Reading the interface of a minibinder against a DUF2490 protein

The starting design is a helical minibinder of 89 residues, and its target is a DUF2490 domain-containing protein from Bacteroidota. Every structure and binding outcome here is a computer prediction rather than a measurement.

Target sequence: MRNILILSLLFTIVNSFAQTNPIPNWDNQLYIGNKITAGKNDWKFSGELQVRLKNSTKSLNYYFIEGVVSYLISKDWEIVPDFRFSIKPDKTEFRPGFGIVYKTMKNNFQFVNQLKWQTDFDTEGNSENAMRYAIFFNYMIHKKYIPNFVAGALYRWSDNDNFLQFVRFGPGLAFVFDVKHVLNINYLLSVKNYDGDWAWAGIPAIQLVININKDYKYAPAKYFNF

Starting design: GIDLDALSEDERRDLRYRAQYEAFELLFAEEFNDERMKENLQIMIDVADKEGDLDDLERNMFLLYFWNKDEYSPETKELFAEFRRRKNR

This is the structural model for those sequences.
Amino acid sequence: MRNILILSLLFTIVNSFAQTNPIPNWDNQLYIGNKITAGKNDWKFSGELQVRLKNSTKSLNYYFIEGVVSYLISKDWEIVPDFRFSIKPDKTEFRPGFGIVYKTMKNNFQFVNQLKWQTDFDTEGNSENAMRYAIFFNYMIHKKYIPNFVAGALYRWSDNDNFLQFVRFGPGLAFVFDVKHVLNINYLLSVKNYDGDWAWAGIPAIQLVININKDYKYAPAKYFNF
Amino acid sequence: GIDLDALSEDERRDLRYRAQYEAFELLFAEEFNDERMKENLQIMIDVADKEGDLDDLERNMFLLYFWNKDEYSPETKELFAEFRRRKNR
């Protein structure tokens, strides 16, 4: 109930702004992903294919393949190297990354914090570094339905420039069908910097997660990363 | 039951993790199998106690109880109480 009220408030705010003037640089986007996760003991491995649509979902923004390795240091800490290959209409990007995850749980509330360093290389010879911070909240109220929330920001830098590239946040709901199959849906508000001009996007994000093996010494963090 | 001293450390860890996985799987079955849950909880508790890992079990035990408490027999609920007693000694 409360999450519906929050979503309604955010929708009302956006519509109220648009009624006086069209919101410049607003877009409706869509993220659709399928992630397969397997692991045992101290190690988790994930692979994901994700497609991102833009322009009111009428055109491809890009798609990517991402591999993630998590080393489960303790019940609270993970280190997470990863790699993403992104295919865009005009170029390909390779993104090695390294993250640290801190997770806590009190009663049925779970909090996950992620700090990640990444470097993007593209086929035009450019490279840019980024630091990403995200926080994930999971309300473990029910075995089948897990309300959640994500908020995150990404800061970029290169030899000649540094800037906050985007902020994304939004509520979600995970549908747990069994120990192996989870469907998560978020609605994200994204504010992205295009050379000093900020553009807004509303983004339904849909992710199917298939968990092949879950015999972990420490439970991996539960989050739906973007 | 199972003679934990006859198992290697890796075998005990595998046994505990398999019992843990099945315990969560049982929560999604069309009919809840209390006897099978009791068997898995006993393995989880006994192995974690032997390895000094009871703190690591707390998050899973909380969820297994919280999500399904109304379906457990009194004998199975006693295992959750026994877990808390062992953790607090």

The binder rests on the target through two helices. In helix 1, Tyr17 lies against the target loop Asp215 to Lys217, while Tyr21, Glu25 and Phe28 gather around target Val179. In helix 3, Phe62, Leu63, Phe66 and Trp67 cover a target patch that includes Met105, Asn108, Met140 and Ile141. Each trial alters the current lead, initially this design, and its substitutions are kept only if predicted binding improves.

1. D14G, D56L and F62M are tried together. Asp14 forms a salt bridge with target Lys40, Asp56 rests on target Tyr218, and Phe62 touches target Asn107 and Asn108. The set makes predicted binding no different. Gly14 loses the bridge, Leu56 only grazes target Lys217, and Met62 meets target Met105 and Asn107. The lost contacts may matter little, or the effects may cancel.

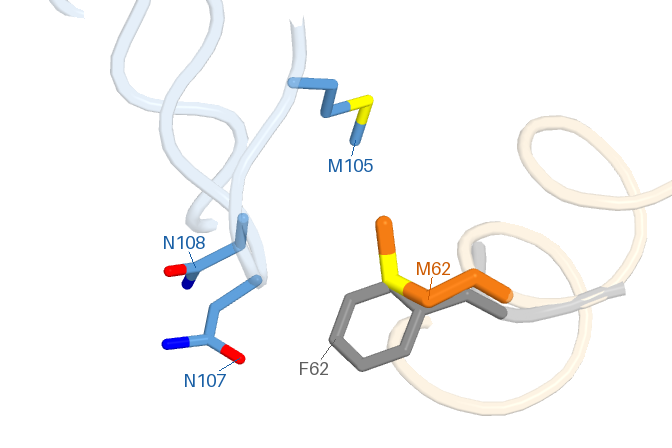
F62M beside target Met105, Asn107 and Asn108, with the old side chain gray, the new one orange and target residues blue. Only one of the repeated predictions is pictured each time, with dashes for its possible hydrogen bonds; some don't hold up in repeat predictions, and the text doesn't count them.

2. Y17F and L27F alter the tyrosine on target Asp215 to Lys217 and the leucine whose backbone hydrogen-bonds to target Lys143. Swapped into the current lead, they greatly impair predicted binding. The variant cannot be placed reliably on the target, so no contacts explain the loss or single out either substitution.

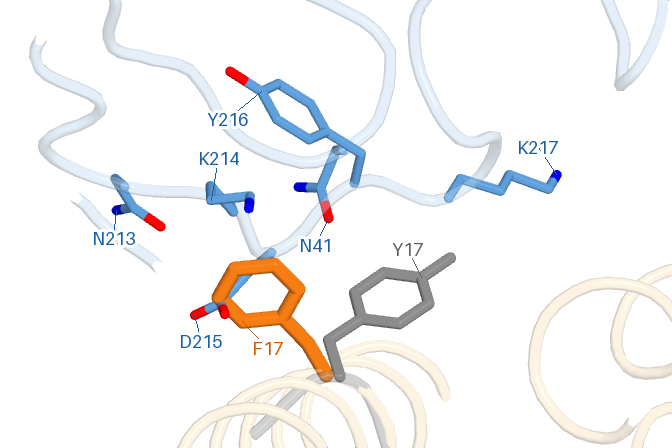
Y17F, with the variant laid onto the earlier design's pose, near target Asn41 and Asn213 to Lys217.

3. R59D reverses a charge in helix 3. Arg59 pairs with target Asp76, touches target Met105 and hydrogen-bonds to the backbone of target Lys75, close to that lysine's positive charge. With R59D, the modelled association seems to improve, and the variant becomes the current lead. Asp59 keeps only the Met105 contact, which suggests that removing repulsion from Lys75 outweighs the lost polar bonds.

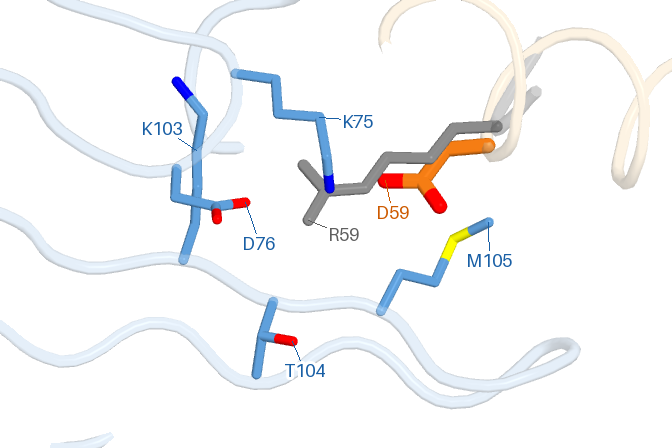
R59D near target Lys75, Asp76 and Met105.

4. R18K and F28Y are conservative substitutions in helix 1. Arg18 sits near the like-charged target Lys40, and Phe28 lies against target Lys143 and Val176 to Val179. The pair makes predicted binding stronger and is carried forward. Tyr28 keeps most of the ring's contacts and adds a hydrogen bond to the Lys143 backbone, while Lys18 just brushes target Asp215. The new bond, reduced repulsion or both could be responsible.

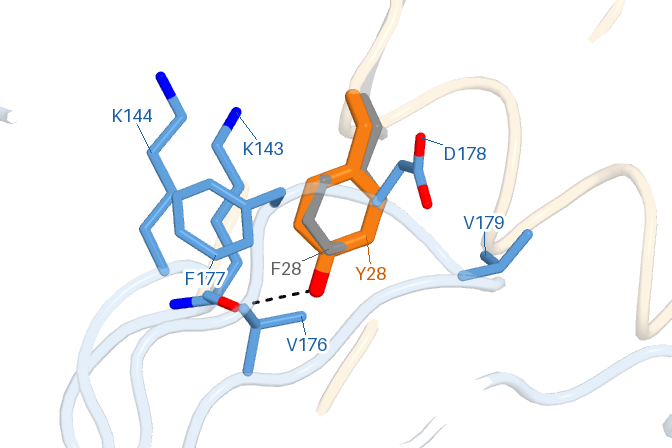
F28Y among target Lys143 and Val176 to Val179.

5. Y21N and E25D shorten two side chains that rest on target Val179, with Tyr21 also reaching target Lys214. In the current lead, they impair computed binding. Asp25 still touches Val179, but Asn21 trades both of its contacts for a hydrogen bond to target Asp215. A small amide probably cannot replace the broad surface of a ring, although E25D may share the blame.

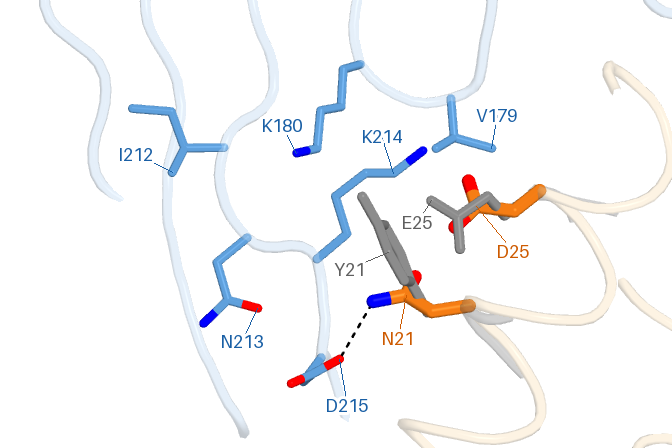
Y21N and E25D near target Val179, Lys214 and Asp215.

6. D14Q, D53E and D56A replace three aspartates. Asp14 now only grazes target Lys40 and Asn41, Asp53 has no lasting partner, and Asp56 rests on target Tyr218. The modelled association seems to improve, and all three join the current lead. Gln14 hydrogen-bonds to Asn41, the longer Glu53 forms a salt bridge with target Lys217, and Ala56 keeps the Tyr218 contact without placing a charge against the ring. Binder Glu58 and Phe62 also settle onto target Lys75 and Met105, respectively. Any of these changes could contribute.

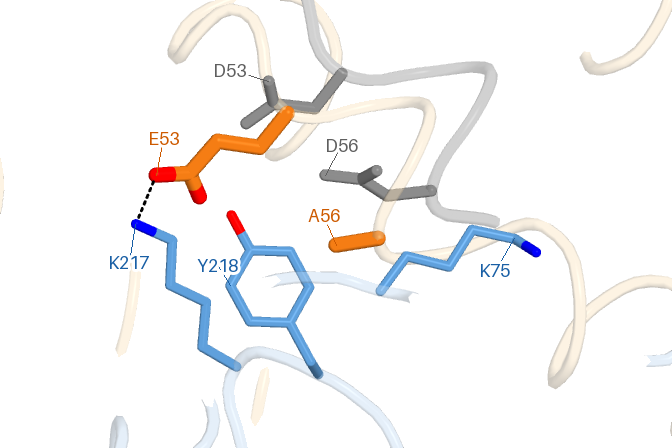
D56A and D53E with target Lys75, Lys217 and Tyr218.

7. Y17F is paired with A56T. Tyr17 now hydrogen-bonds to target Asn41 as well as lying on target Asp215 to Lys217, and Ala56 touches target Tyr218. The pair makes predicted binding weaker. Phe17 stays on the loop but loses Asn41. Thr56 keeps Tyr218, yet binder Glu53 and Glu58 no longer lean on target Lys217 and Lys75. The branched threonine may disturb how helix 3 sits, though its effect cannot be separated from that of Y17F.

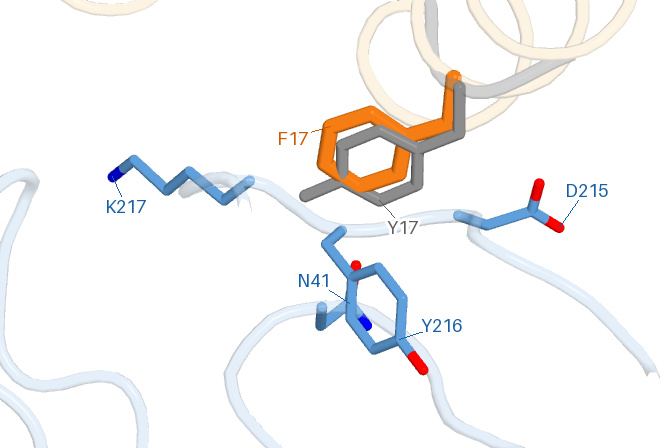
Y17F beside target Asn41 and Asp215 to Lys217.

8. L63M changes the leucine touching target Met105 and Met140. Swapped into the current lead, it does not appreciably alter predicted binding. Met63 touches both methionines too, so another nonpolar side chain of similar size appears to serve equally well.

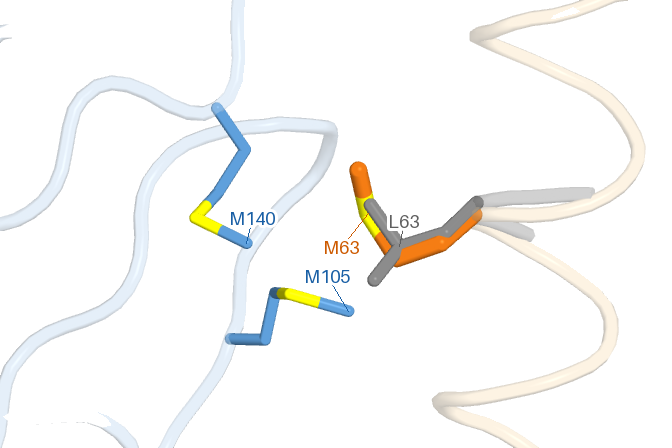
L63M with target Met105 and Met140.

9. Q14W, R16E and Y28W replace residues that hydrogen-bond, respectively, to target Asn41 and the backbones of target Lys217 and Lys143. With them, the modelled association seems to deteriorate sharply. Trp14 and Glu16 find no stable partners, Trp28 keeps the ring contacts without the hydrogen bond, and binder Tyr17 slips off target Tyr216. Losing several polar links along one helix is a plausible cause, but no single substitution is isolated.

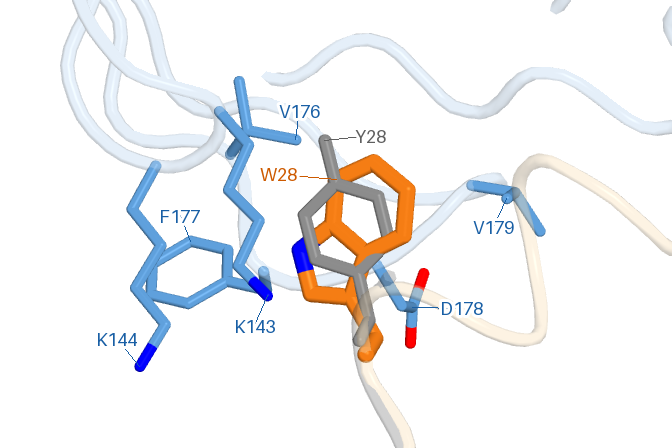
Y28W among target Lys143 and Val176 to Val179.

10. L27M and F66S come together. The Leu27 backbone bonds to target Lys143, and Phe66 lies on target Asn108 and Ile141. The pair leaves predicted binding about the same. Met27 keeps the backbone bond, which needs no particular side chain, and Ser66 hydrogen-bonds to Asn108. Binder Gln20, Tyr21 and Phe24 gain contacts around target Asn213 and Lys214, perhaps offsetting the missing ring.

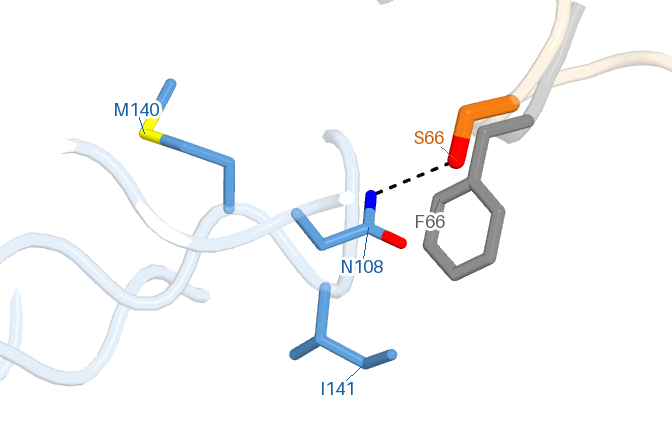
F66S near target Asn108, Met140 and Ile141.

11. D59T removes an aspartate that, in the current lead, forms a salt bridge with target Lys75 and touches target Met105. The substitution does not noticeably alter computed binding. Thr59 gives up both and touches target Ala219, while binder Glu58 leaves Lys75. Read with trial 3, this suggests that being rid of arginine matters more here than having a negative charge.

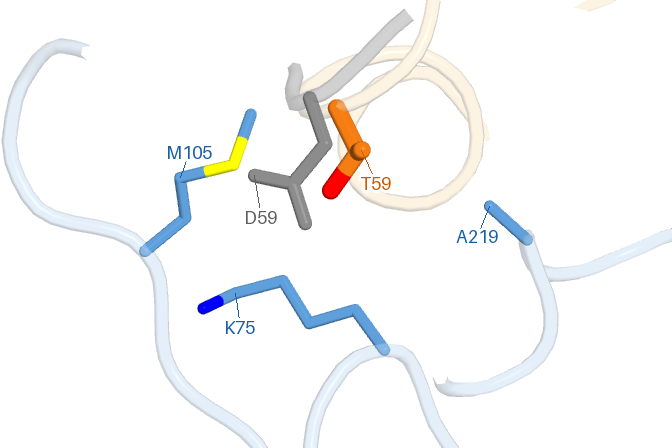
D59T with target Lys75, Met105 and Ala219.

12. F62R puts a charged side chain in place of the ring on target Met105, Asn107 and Asn108. With it, the modelled association seems to hold. Arg62 leaves the asparagines but lies along Met105 and bonds to its backbone, and binder Trp67 gains target Ile146. Arginine's long carbon stem and polar tip may together make up for the ring.

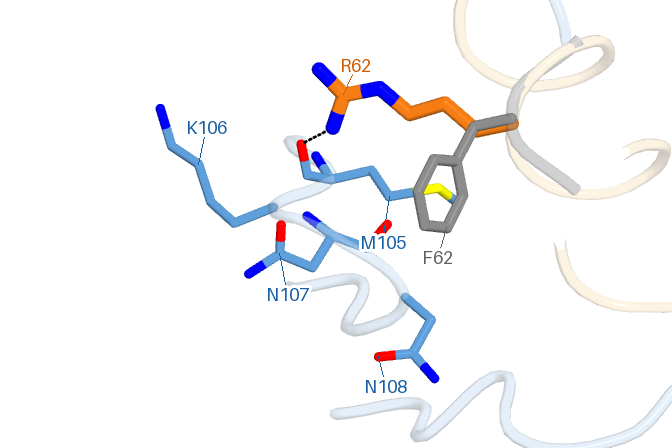
F62R beside target Met105 to Asn108.

13. R16W replaces the arginine that hydrogen-bonds to the backbone of target Lys217. It makes predicted binding no different. Trp16 rests against the same lysine, so either surface contact compensates for the bond or the bond contributes little.

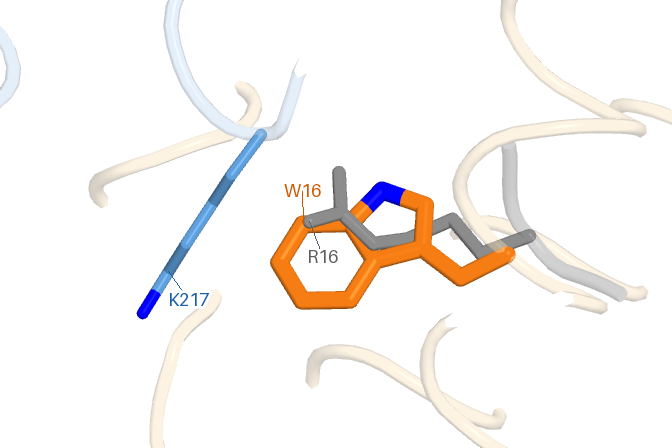
R16W next to target Lys217.

14. A56D, L63E and W67F all fall in helix 3. Ala56 touches target Tyr218, Leu63 touches target Met105 and Met140, and Trp67 bonds to the Met140 backbone while covering target Met140, His142 and Lys143. Swapped into the current lead, the set impairs predicted binding. Asp56 adds target Lys217, and Phe67 covers the same residues without the bond. Glu63 leaves Met105 and pairs with target Lys222, while binder Asp59 abandons target Lys75 and Met105 for target Lys103. A carboxylate among nonpolar methionines is likely to cost more than the new salt bridges repay, though it is not tested alone.

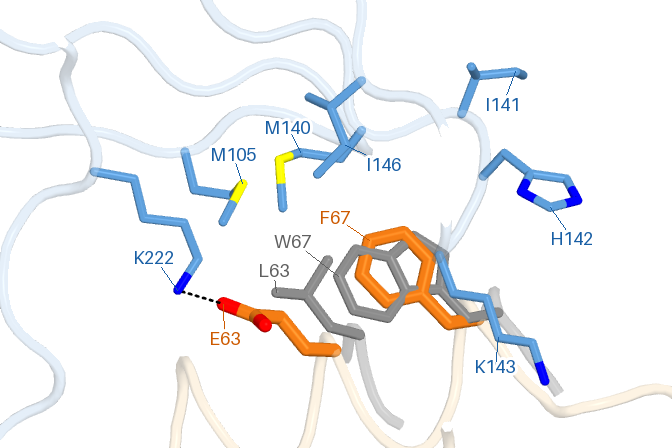
W67F and L63E near target Met105, Met140 to Lys143 and Lys222.

15. Y17D and F62T remove two rings, one on target Asn41 and Asp215 to Lys217, the other on target Met105, Asn107 and Asn108. The modelled association seems to hold. Asp17 touches only the like-charged Asp215, Thr62 keeps Met105 and Asn107, and binder Ala56 gains Lys217. The contacts do not explain why so much loss is tolerated.

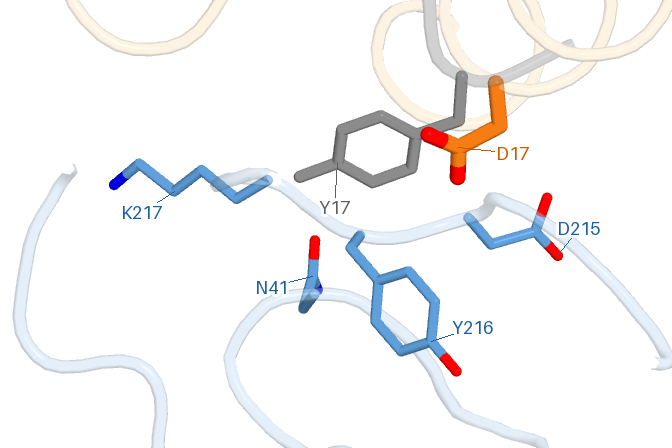
Y17D beside target Asn41 and Asp215 to Lys217.

16. W67F is combined with T76V and N88R. Trp67 bonds to the backbone of target Met140, whereas binder Thr76 and Asn88, in helix 4, have no lasting target contact. The set makes predicted binding about the same. Phe67 loses the bond but still covers target Met140, His142 and Lys143, and the helix 4 positions stay unengaged. Binder Gln20 and Ala56 pick up target Lys214 and Lys217, respectively. The smaller ring appears adequate, which points to the acidic substitutions as the likelier problem in trial 14.

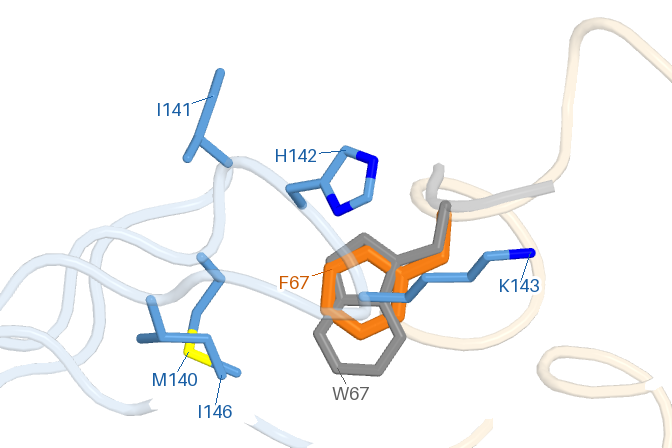
W67F with target Met140 to Lys143 and Ile146.

The best design overall comes from trial 6. It carries D14Q, R18K, F28Y, D53E, D56A and R59D, has a confidently modelled interface, and is predicted to bind far better than the start.

Final design: GIDLDALSEDERRQLRYKAQYEAFELLYAEEFNDERMKENLQIMIDVADKEGELDALEDNMFLLYFWNKDEYSPETKELFAEFRRRKNR

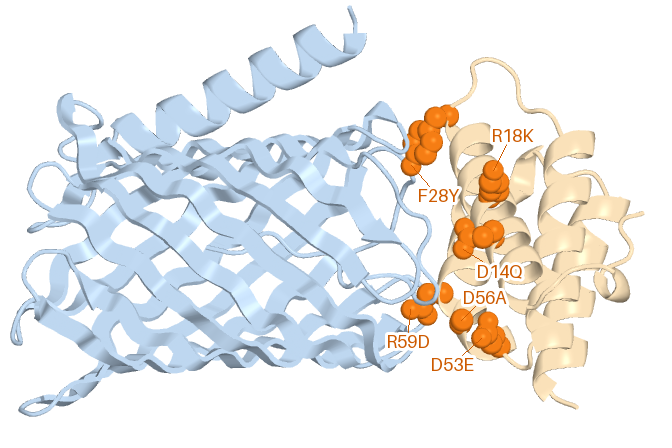
The final complex, with the target pale blue, the binder pale orange and side chains that differ from the start as orange spheres.

On binder helix 1, the predictions favor tyrosines at positions 21 and 28 around target Val179, with Tyr28 also bonding to the backbone of target Lys143. On helix 3, they favor leucine or methionine at 63 against target Met105 and Met140, an aromatic ring at 67, and a short acidic or neutral side chain at 59 near target Lys75. Binder Gln14, Glu53 and Ala56 are favored as a group, as are Lys18 and Tyr28. Binder positions 16, 62 and 66 accept quite different side chains, while the evidence at 17 is mixed.

The predictions argue most directly against arginine at binder position 59. Less certainly, because each is tested only in combination, they also disfavor phenylalanine at 17 and 27, shorter side chains at 21 and 25, tryptophan at 28, threonine or aspartate at 56, and a negative charge at 63.